Side-chain changes in a minibinder against acylphosphatase

A tyrosine on a helix of Actinomyces acylphosphatase lay at the center of this binding site, with two helices of a 76-residue minibinder meeting around its ring. Each mutant of that binder was compared with the baseline, meaning the best design up to that point. All structures and effects on binding were computed, and none was measured.

Target sequence: MSTPTGTQPPAPTRTVHALVSGTVQGVGFRYHCAYTAQDLGLVGQVRNLPDGDVEVMAQGAAPDVARLLTWLHHGPRWASVSRVTVTDLRPGALEATGFEITG

Starting binder: SKEEKKAALTMKDLEEEKEALKGLEENKGNPKVLEFAIIMINHLRYVLRKLPNFPKVQKIAKRLLKKAKKLKKEVQ

Backbone model:
């Protein structure tokens, strides 16, 4: 029988750097972020910064990156996110093979 | 140096990891504990790989890794 029709091309790769500000350290933010990113099939990293921000680098299908960014604006229950500053990077810029906490 | 600053920040992180691990051990009924243990194990392996020349970091991270692996096995 003929091949199926209507197959969509894969979504384009999106790579982002995000800085998350607020009450976001010491509340499990990095663990929930990594859990969410891994569930979405994204690669990259998350870490606490000395200034109290959480830094996220994420790469994957653009709709899944967008879902992670939406989640970052809310965080886990005990977090209070005041700002998410997103910068798009060159698609494919991350060499990561999984999503990890790196600091 | 840059590595010394990273090691100092990592020491602060490991105190947070210690408290996080205690919380997971106290809440084994939570379905997310397995996945959080896996995430913690991977983070501790990263620390051991990236800071090989810092014995205090190595000692603490290895101890926490052993505990996190035990927790993972207990909740699988």

That tyrosine was the target's Tyr31. From the binder's first helix, Glu17 hydrogen-bonded to it, while Asp13 and Glu16 formed salt bridges with the neighboring target residue, Arg30. From the second helix, Phe36, Ile39 and Met40 gathered against the ring. Lys32 and Glu35, earlier in that helix, met the target's Tyr35, while His43 and Tyr46, farther along, reached the target's C-terminal segment.

The first mutant, Asp13Thr, had lower predicted affinity than the starting design. Threonine gave up the charge that had paired with the target's Arg30, and the complex could no longer be modelled with confidence. Its branched side chain may have been a poor match for this polar patch, and the change was dropped.

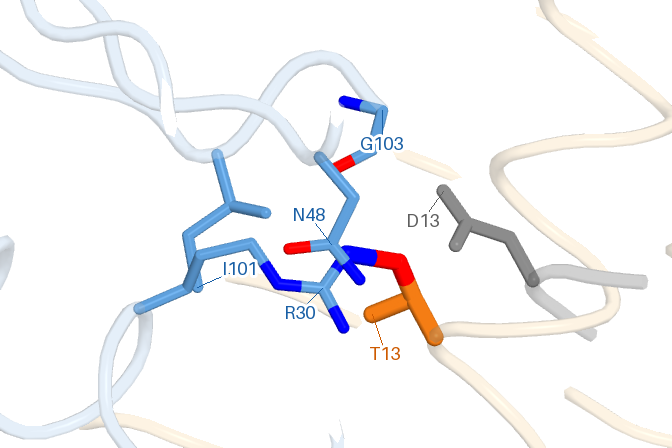
Asp13Thr, with the old side chain in gray, the new one in orange, and target residues Arg30, Asn48, Ile101 and Gly103 in blue. The close-ups each come from a single predicted structure, whose polar contacts are dashed; the text follows the consensus of the predictions, so the two can differ.

Phe36Leu, on the second helix, ranked lower. The phenylalanine had nestled among the target's Tyr31, His32 and Tyr35, whereas the mutant had no reliable placement. Leucine is also hydrophobic, but it lacks the broad, flat face that probably suited these aromatic neighbors.

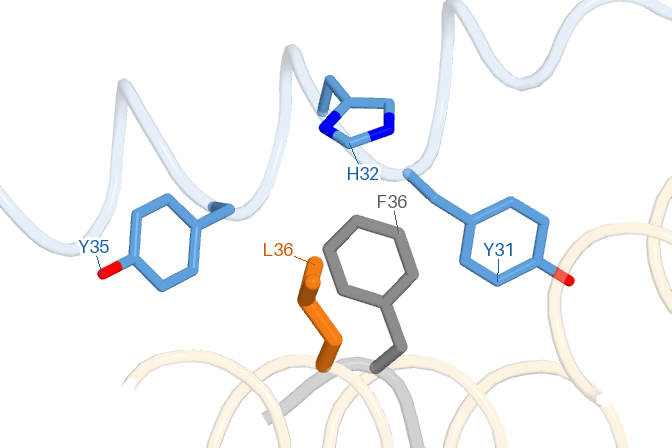
Phe36Leu beside the target's Tyr31, His32 and Tyr35.

For His43Met, the predicted effect was negative. Histidine had rested against the target's Ile101, a partner that a nonpolar methionine might also suit. The mutant's binding mode was too uncertain to show why it did not, and the starting design remained the baseline.

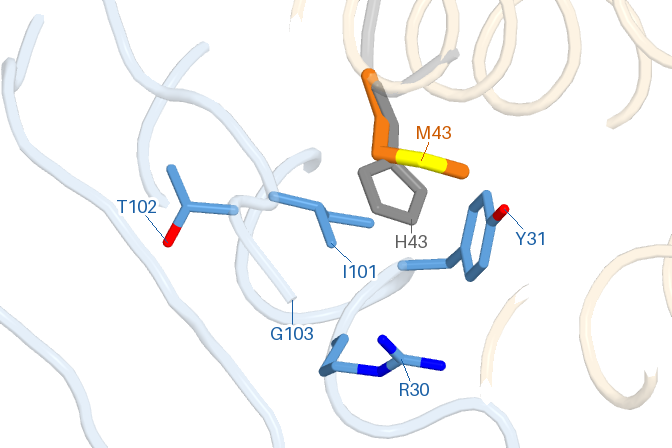
His43Met laid onto the earlier design's pose, near target residues Arg30, Tyr31, Ile101, Thr102 and Gly103.

Glu35Arg was predicted to be beneficial. The binder's glutamate had leaned on the target's Tyr35, and arginine kept that contact while adding a salt bridge to the target's Asp39. Replacing a negative charge with a positive one near this acid plausibly explained the gain, which came even though the binder's Leu9 lost touch with the target's Pro50. This mutant became the baseline.

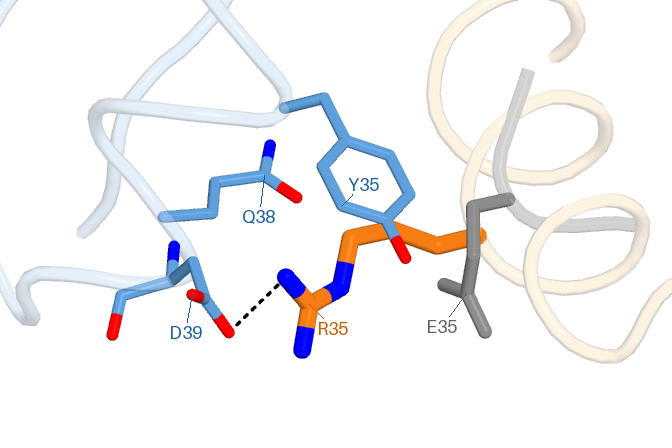
Glu35Arg with the target's Tyr35, Gln38 and Asp39.

Phe36His ranked far lower than the new baseline. No dependable arrangement replaced the phenylalanine's packing against the target's Tyr31, His32 and Tyr35. Histidine is aromatic too, but smaller and more polar, which suggested that a ring alone was not enough here.

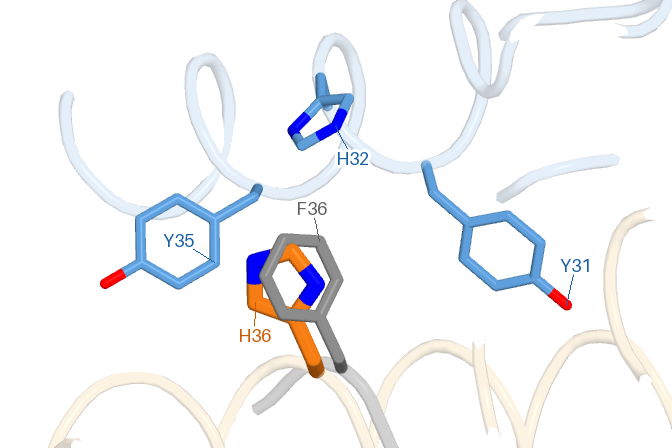
Phe36His among target residues Tyr31, His32 and Tyr35.

Phe36Val was expected to reduce affinity. Valine still touched the target's Tyr35, but the contacts phenylalanine had made with Tyr31 and His32 were gone. The short side chain apparently covered only one edge of the aromatic patch, and Phe36 stayed.

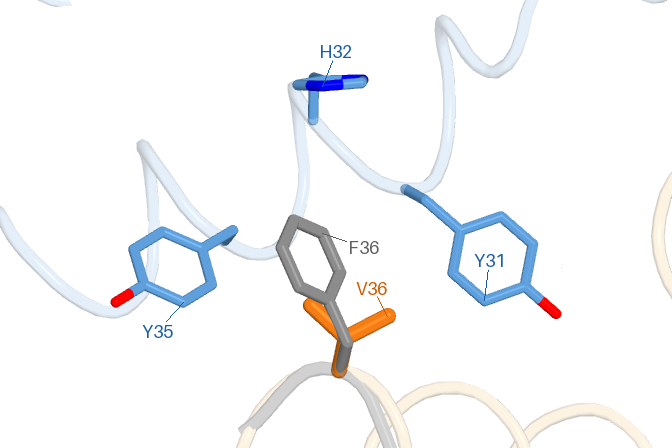
Phe36Val next to Tyr31, His32 and Tyr35 of the target.

With Asp13Leu, predicted affinity was much lower. In this baseline, the binder's Asp13 both paired with the target's Arg30 and hydrogen-bonded to its Asn48. A leucine side chain can do neither, and the mutant could not be placed with any certainty. Nonpolar bulk was probably unwelcome between those polar groups.

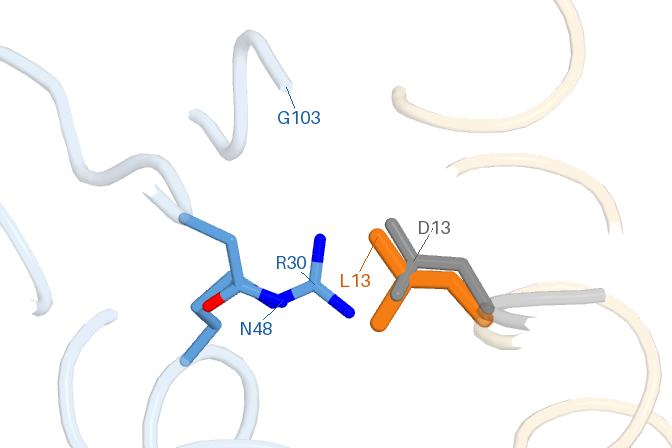
Asp13Leu superimposed on the earlier design's pose, with the target's Arg30, Asn48 and Gly103.

Phe36Gln was predicted to be strongly deleterious. A flexible amide replaced the ring that had lain against the target's Tyr31, His32 and Tyr35, leaving the binding geometry unresolved. Both polar replacements at this position had cost more than the aliphatic ones, pointing to a preference for a large hydrophobic surface.

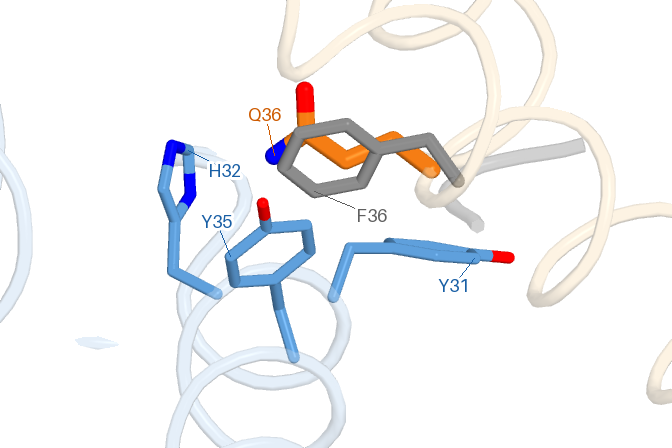
Phe36Gln and the target's Tyr31, His32 and Tyr35.

Asp13Gly was predicted to be neutral. Glycine only grazed the target's Arg30, with neither the aspartate's salt bridge nor its hydrogen bond to Asn48. One helical turn away, however, the binder's Leu9 gained packing against the target's Leu49 and Pro50. That may have offset the loss, perhaps because the absence of a side chain let the helix settle differently. The baseline kept Asp13.

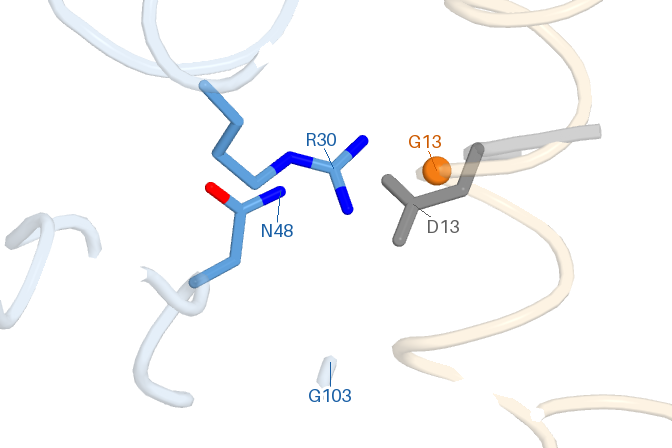
Asp13Gly near target residues Arg30, Asn48 and Gly103.

Asp13Ala had a large negative predicted effect. Alanine also removed the group that had bonded to the target's Arg30 and Asn48, but this time no trustworthy complex emerged. The contacts did not explain why a single methyl group set it so far apart from glycine.

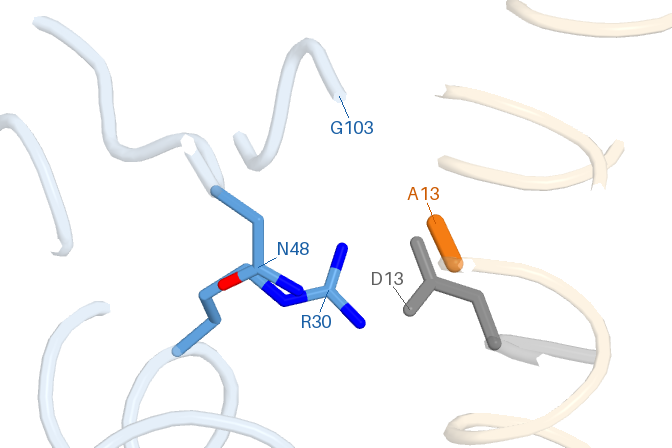
Asp13Ala alongside the target's Arg30, Asn48 and Gly103.

Arg35Lys ranked about level with the baseline. Lysine preserved the arginine's salt bridge to the target's Asp39 and its packing against Tyr35, and it added a hydrogen bond to that tyrosine's backbone and a contact with the target's Gln38. The extras brought no clear advantage, so either long, positive side chain seemed to serve. Arg35 was retained.

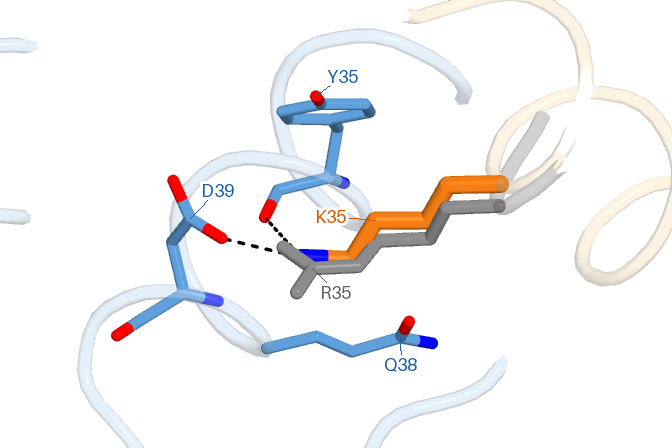
Arg35Lys beside target residues Tyr35, Gln38 and Asp39.

Predicted affinity fell sharply with Arg35Asn. Arginine had stretched along the target's Tyr35 to reach Asp39, while the asparagine mutant gave no convincing docked structure. Short and uncharged, asparagine probably lacked both the reach and the attraction that this position used.

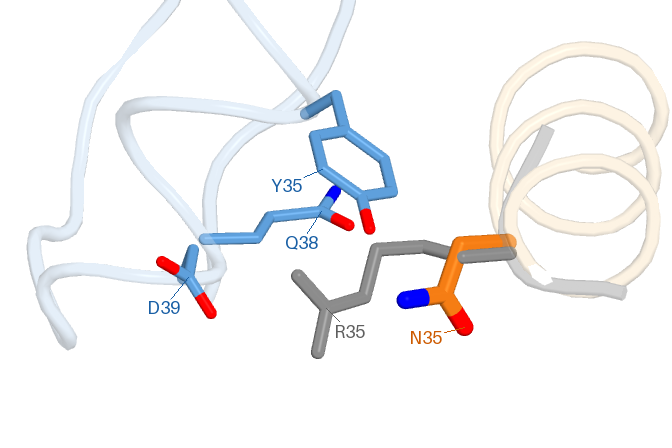
Arg35Asn with Tyr35, Gln38 and Asp39 of the target.

Tyr46Glu ranked lower. The binder's tyrosine had lain against the target's Thr102 and hydrogen-bonded to its backbone, whereas glutamate found no lasting partner. On the first helix, Leu9 gained contact with the target's Pro50, Glu16 a hydrogen bond to its Asn48, and Glu17 a salt bridge to its Arg30. These apparently did not make up for the lost hold on the target's tail.

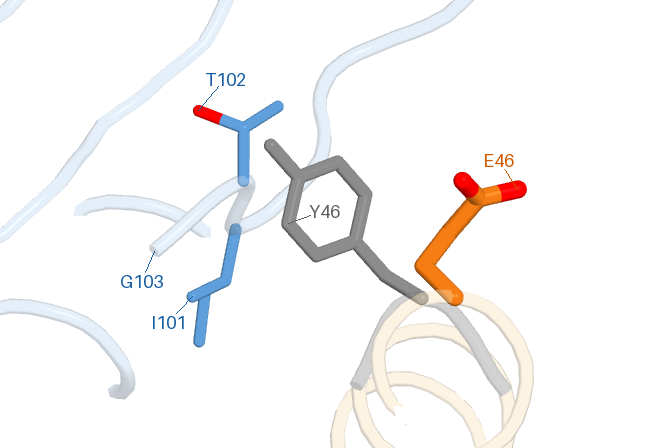
Tyr46Glu by the target's Ile101, Thr102 and Gly103.

Lys32His left predicted affinity essentially unchanged. Like lysine, histidine rested on the target's Tyr35, and it also formed a hydrogen bond to it, while the binder's Leu9 regained the target's Pro50. A hydrogen bond near the rim of an interface competes with water, which may be why it added so little. The change was not carried forward.

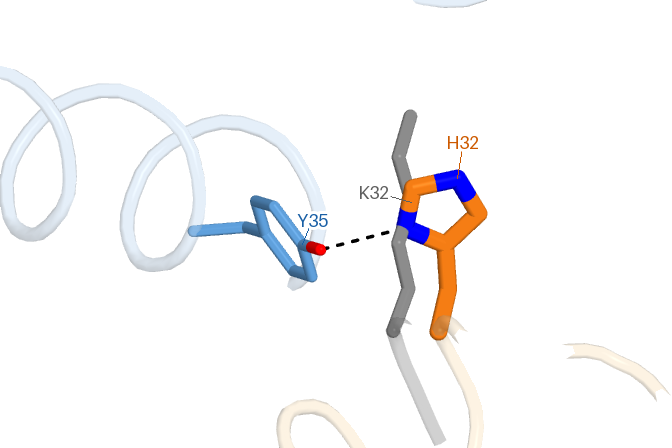
Lys32His next to the target's Tyr35.

Asp13Asn was expected to enhance affinity greatly. Asparagine, nearly the same shape as aspartate but neutral, kept the hydrogen bond to the target's Asn48 and lay against Arg30 without a salt bridge. The binder's Glu17 now paired with that arginine, and Leu9 returned to the target's Pro50.

One reading was that Asp13, Glu16 and Glu17 had crowded more negative charge around one arginine than it could use. Threonine, leucine, glycine and alanine had also removed a charge, but only asparagine did so while preserving the aspartate's shape and polar reach. This mutant, carrying both Asn13 and Arg35, became the baseline.

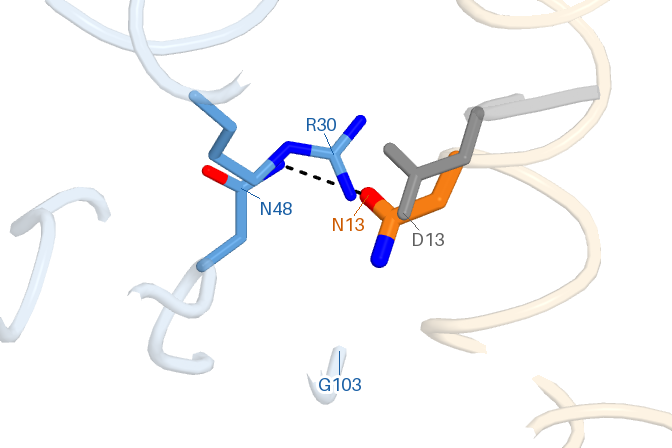
Asp13Asn with target residues Arg30, Asn48 and Gly103.

The predicted effect of Met40Gln was negative. Both side chains touched the target's Tyr31, so no lost contact accounted for the result. Methionine's nonpolar, polarizable thioether may simply have made a better partner for the ring than an amide, which is costly to pull out of water.

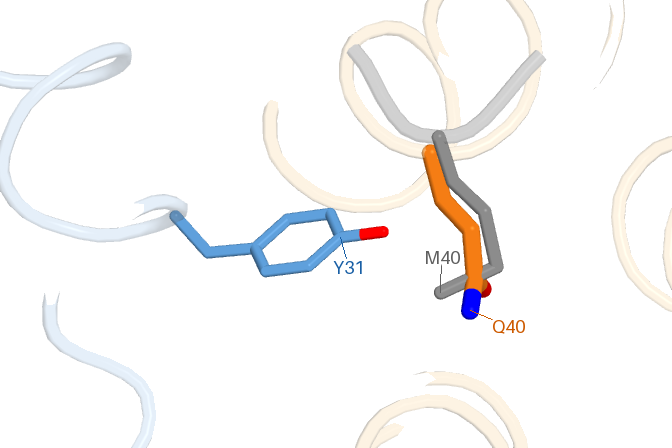
Met40Gln beside the target's Tyr31.

Arg35Leu ranked far lower. Leucine maintained the packing against the target's Tyr35 but could not form the salt bridge to Asp39. Taken with the glutamate, lysine and asparagine variants, this suggested that a positive charge within reach of that acid was the valuable feature of binder position 35.

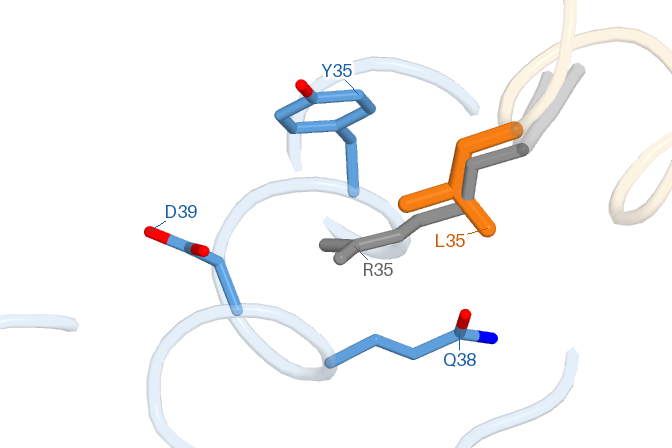
Arg35Leu near the target's Tyr35, Gln38 and Asp39.

With Ala20Val, predicted affinity was higher. Alanine, on the first helix, had made no consistent contact with the target, while valine reached Tyr31. Its extra methyl groups probably filled space beside the ring and extended the hydrophobic packing around it. Val20 joined Asn13 and Arg35 in the baseline.

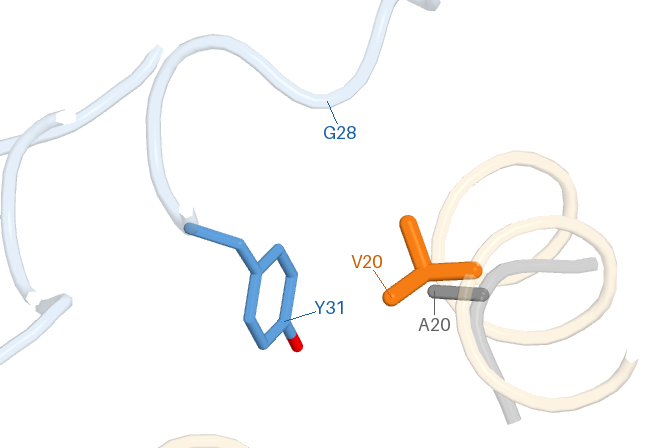
Ala20Val with target residues Gly28 and Tyr31.

Glu17Trp was expected to reduce affinity substantially. Like glutamate, tryptophan lay against the target's Tyr31 and hydrogen-bonded to it, but the salt bridge to Arg30 disappeared. The binder's His43 also traded a hydrogen bond to the backbone of the target's Ile101 for one to Tyr31, and Leu9 slipped off the target's Pro50. The lost charge and the added bulk may both have contributed, and Glu17 was kept.

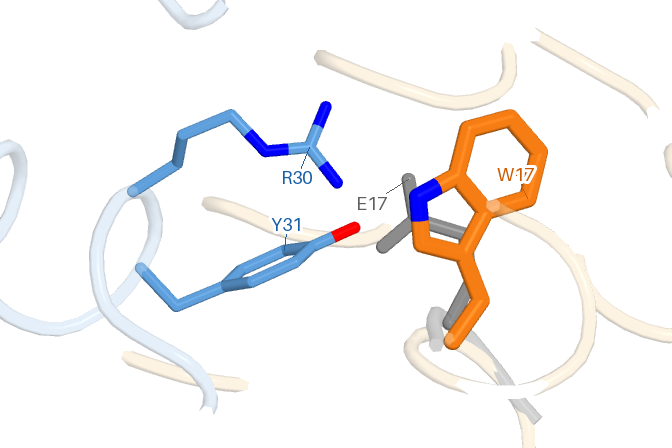
Glu17Trp alongside the target's Arg30 and Tyr31.

The best design overall combined Asp13Asn, Ala20Val and Glu35Arg. It ranked far higher than the starting binder, and its interface was predicted with confidence.

Final binder: SKEEKKAALTMKNLEEEKEVLKGLEENKGNPKVLRFAIIMINHLRYVLRKLPNFPKVQKIAKRLLKKAKKLKKEVQ

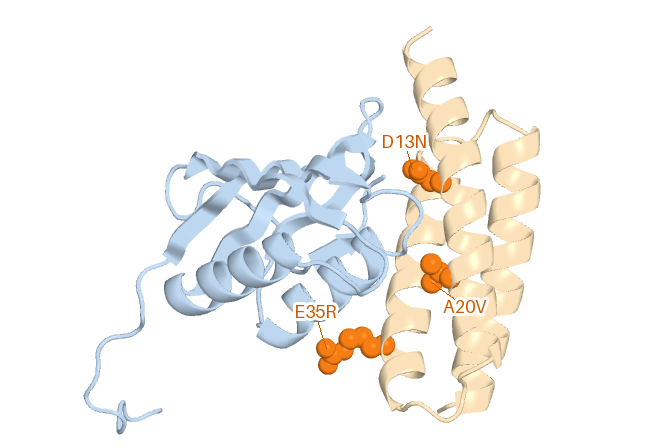
The whole final complex, with the target in pale blue, the binder in pale orange, and the side chains that differ from the start as orange spheres.

Against this target, the predictions favored hydrophobic packing around Tyr31 and Tyr35, flanked by well-matched polar groups. In the binder, that meant phenylalanine at position 36, methionine at 40 and valine at 20. The binder's Ile39 also lay in this core, though it was never varied. On one flank, position 35 did best with arginine or lysine to reach the target's Asp39, while position 32 accepted lysine or histidine. On the other, the preferred arrangement was a neutral asparagine at 13 for the target's Asn48, with Glu17 and the untested Glu16 pairing with its Arg30. The binder's His43 and Tyr46 held the target's Ile101 and Thr102, and each outranked the one replacement tried.

The predictions disfavored smaller or more polar side chains at binder position 36, uncharged or acidic ones at 35, glutamine at 40 and tryptophan at 17. At position 13, glycine was tolerated, but threonine, alanine and leucine were not. Removing the charge there was predicted to help only when the side chain kept its shape and its hydrogen bond to the target.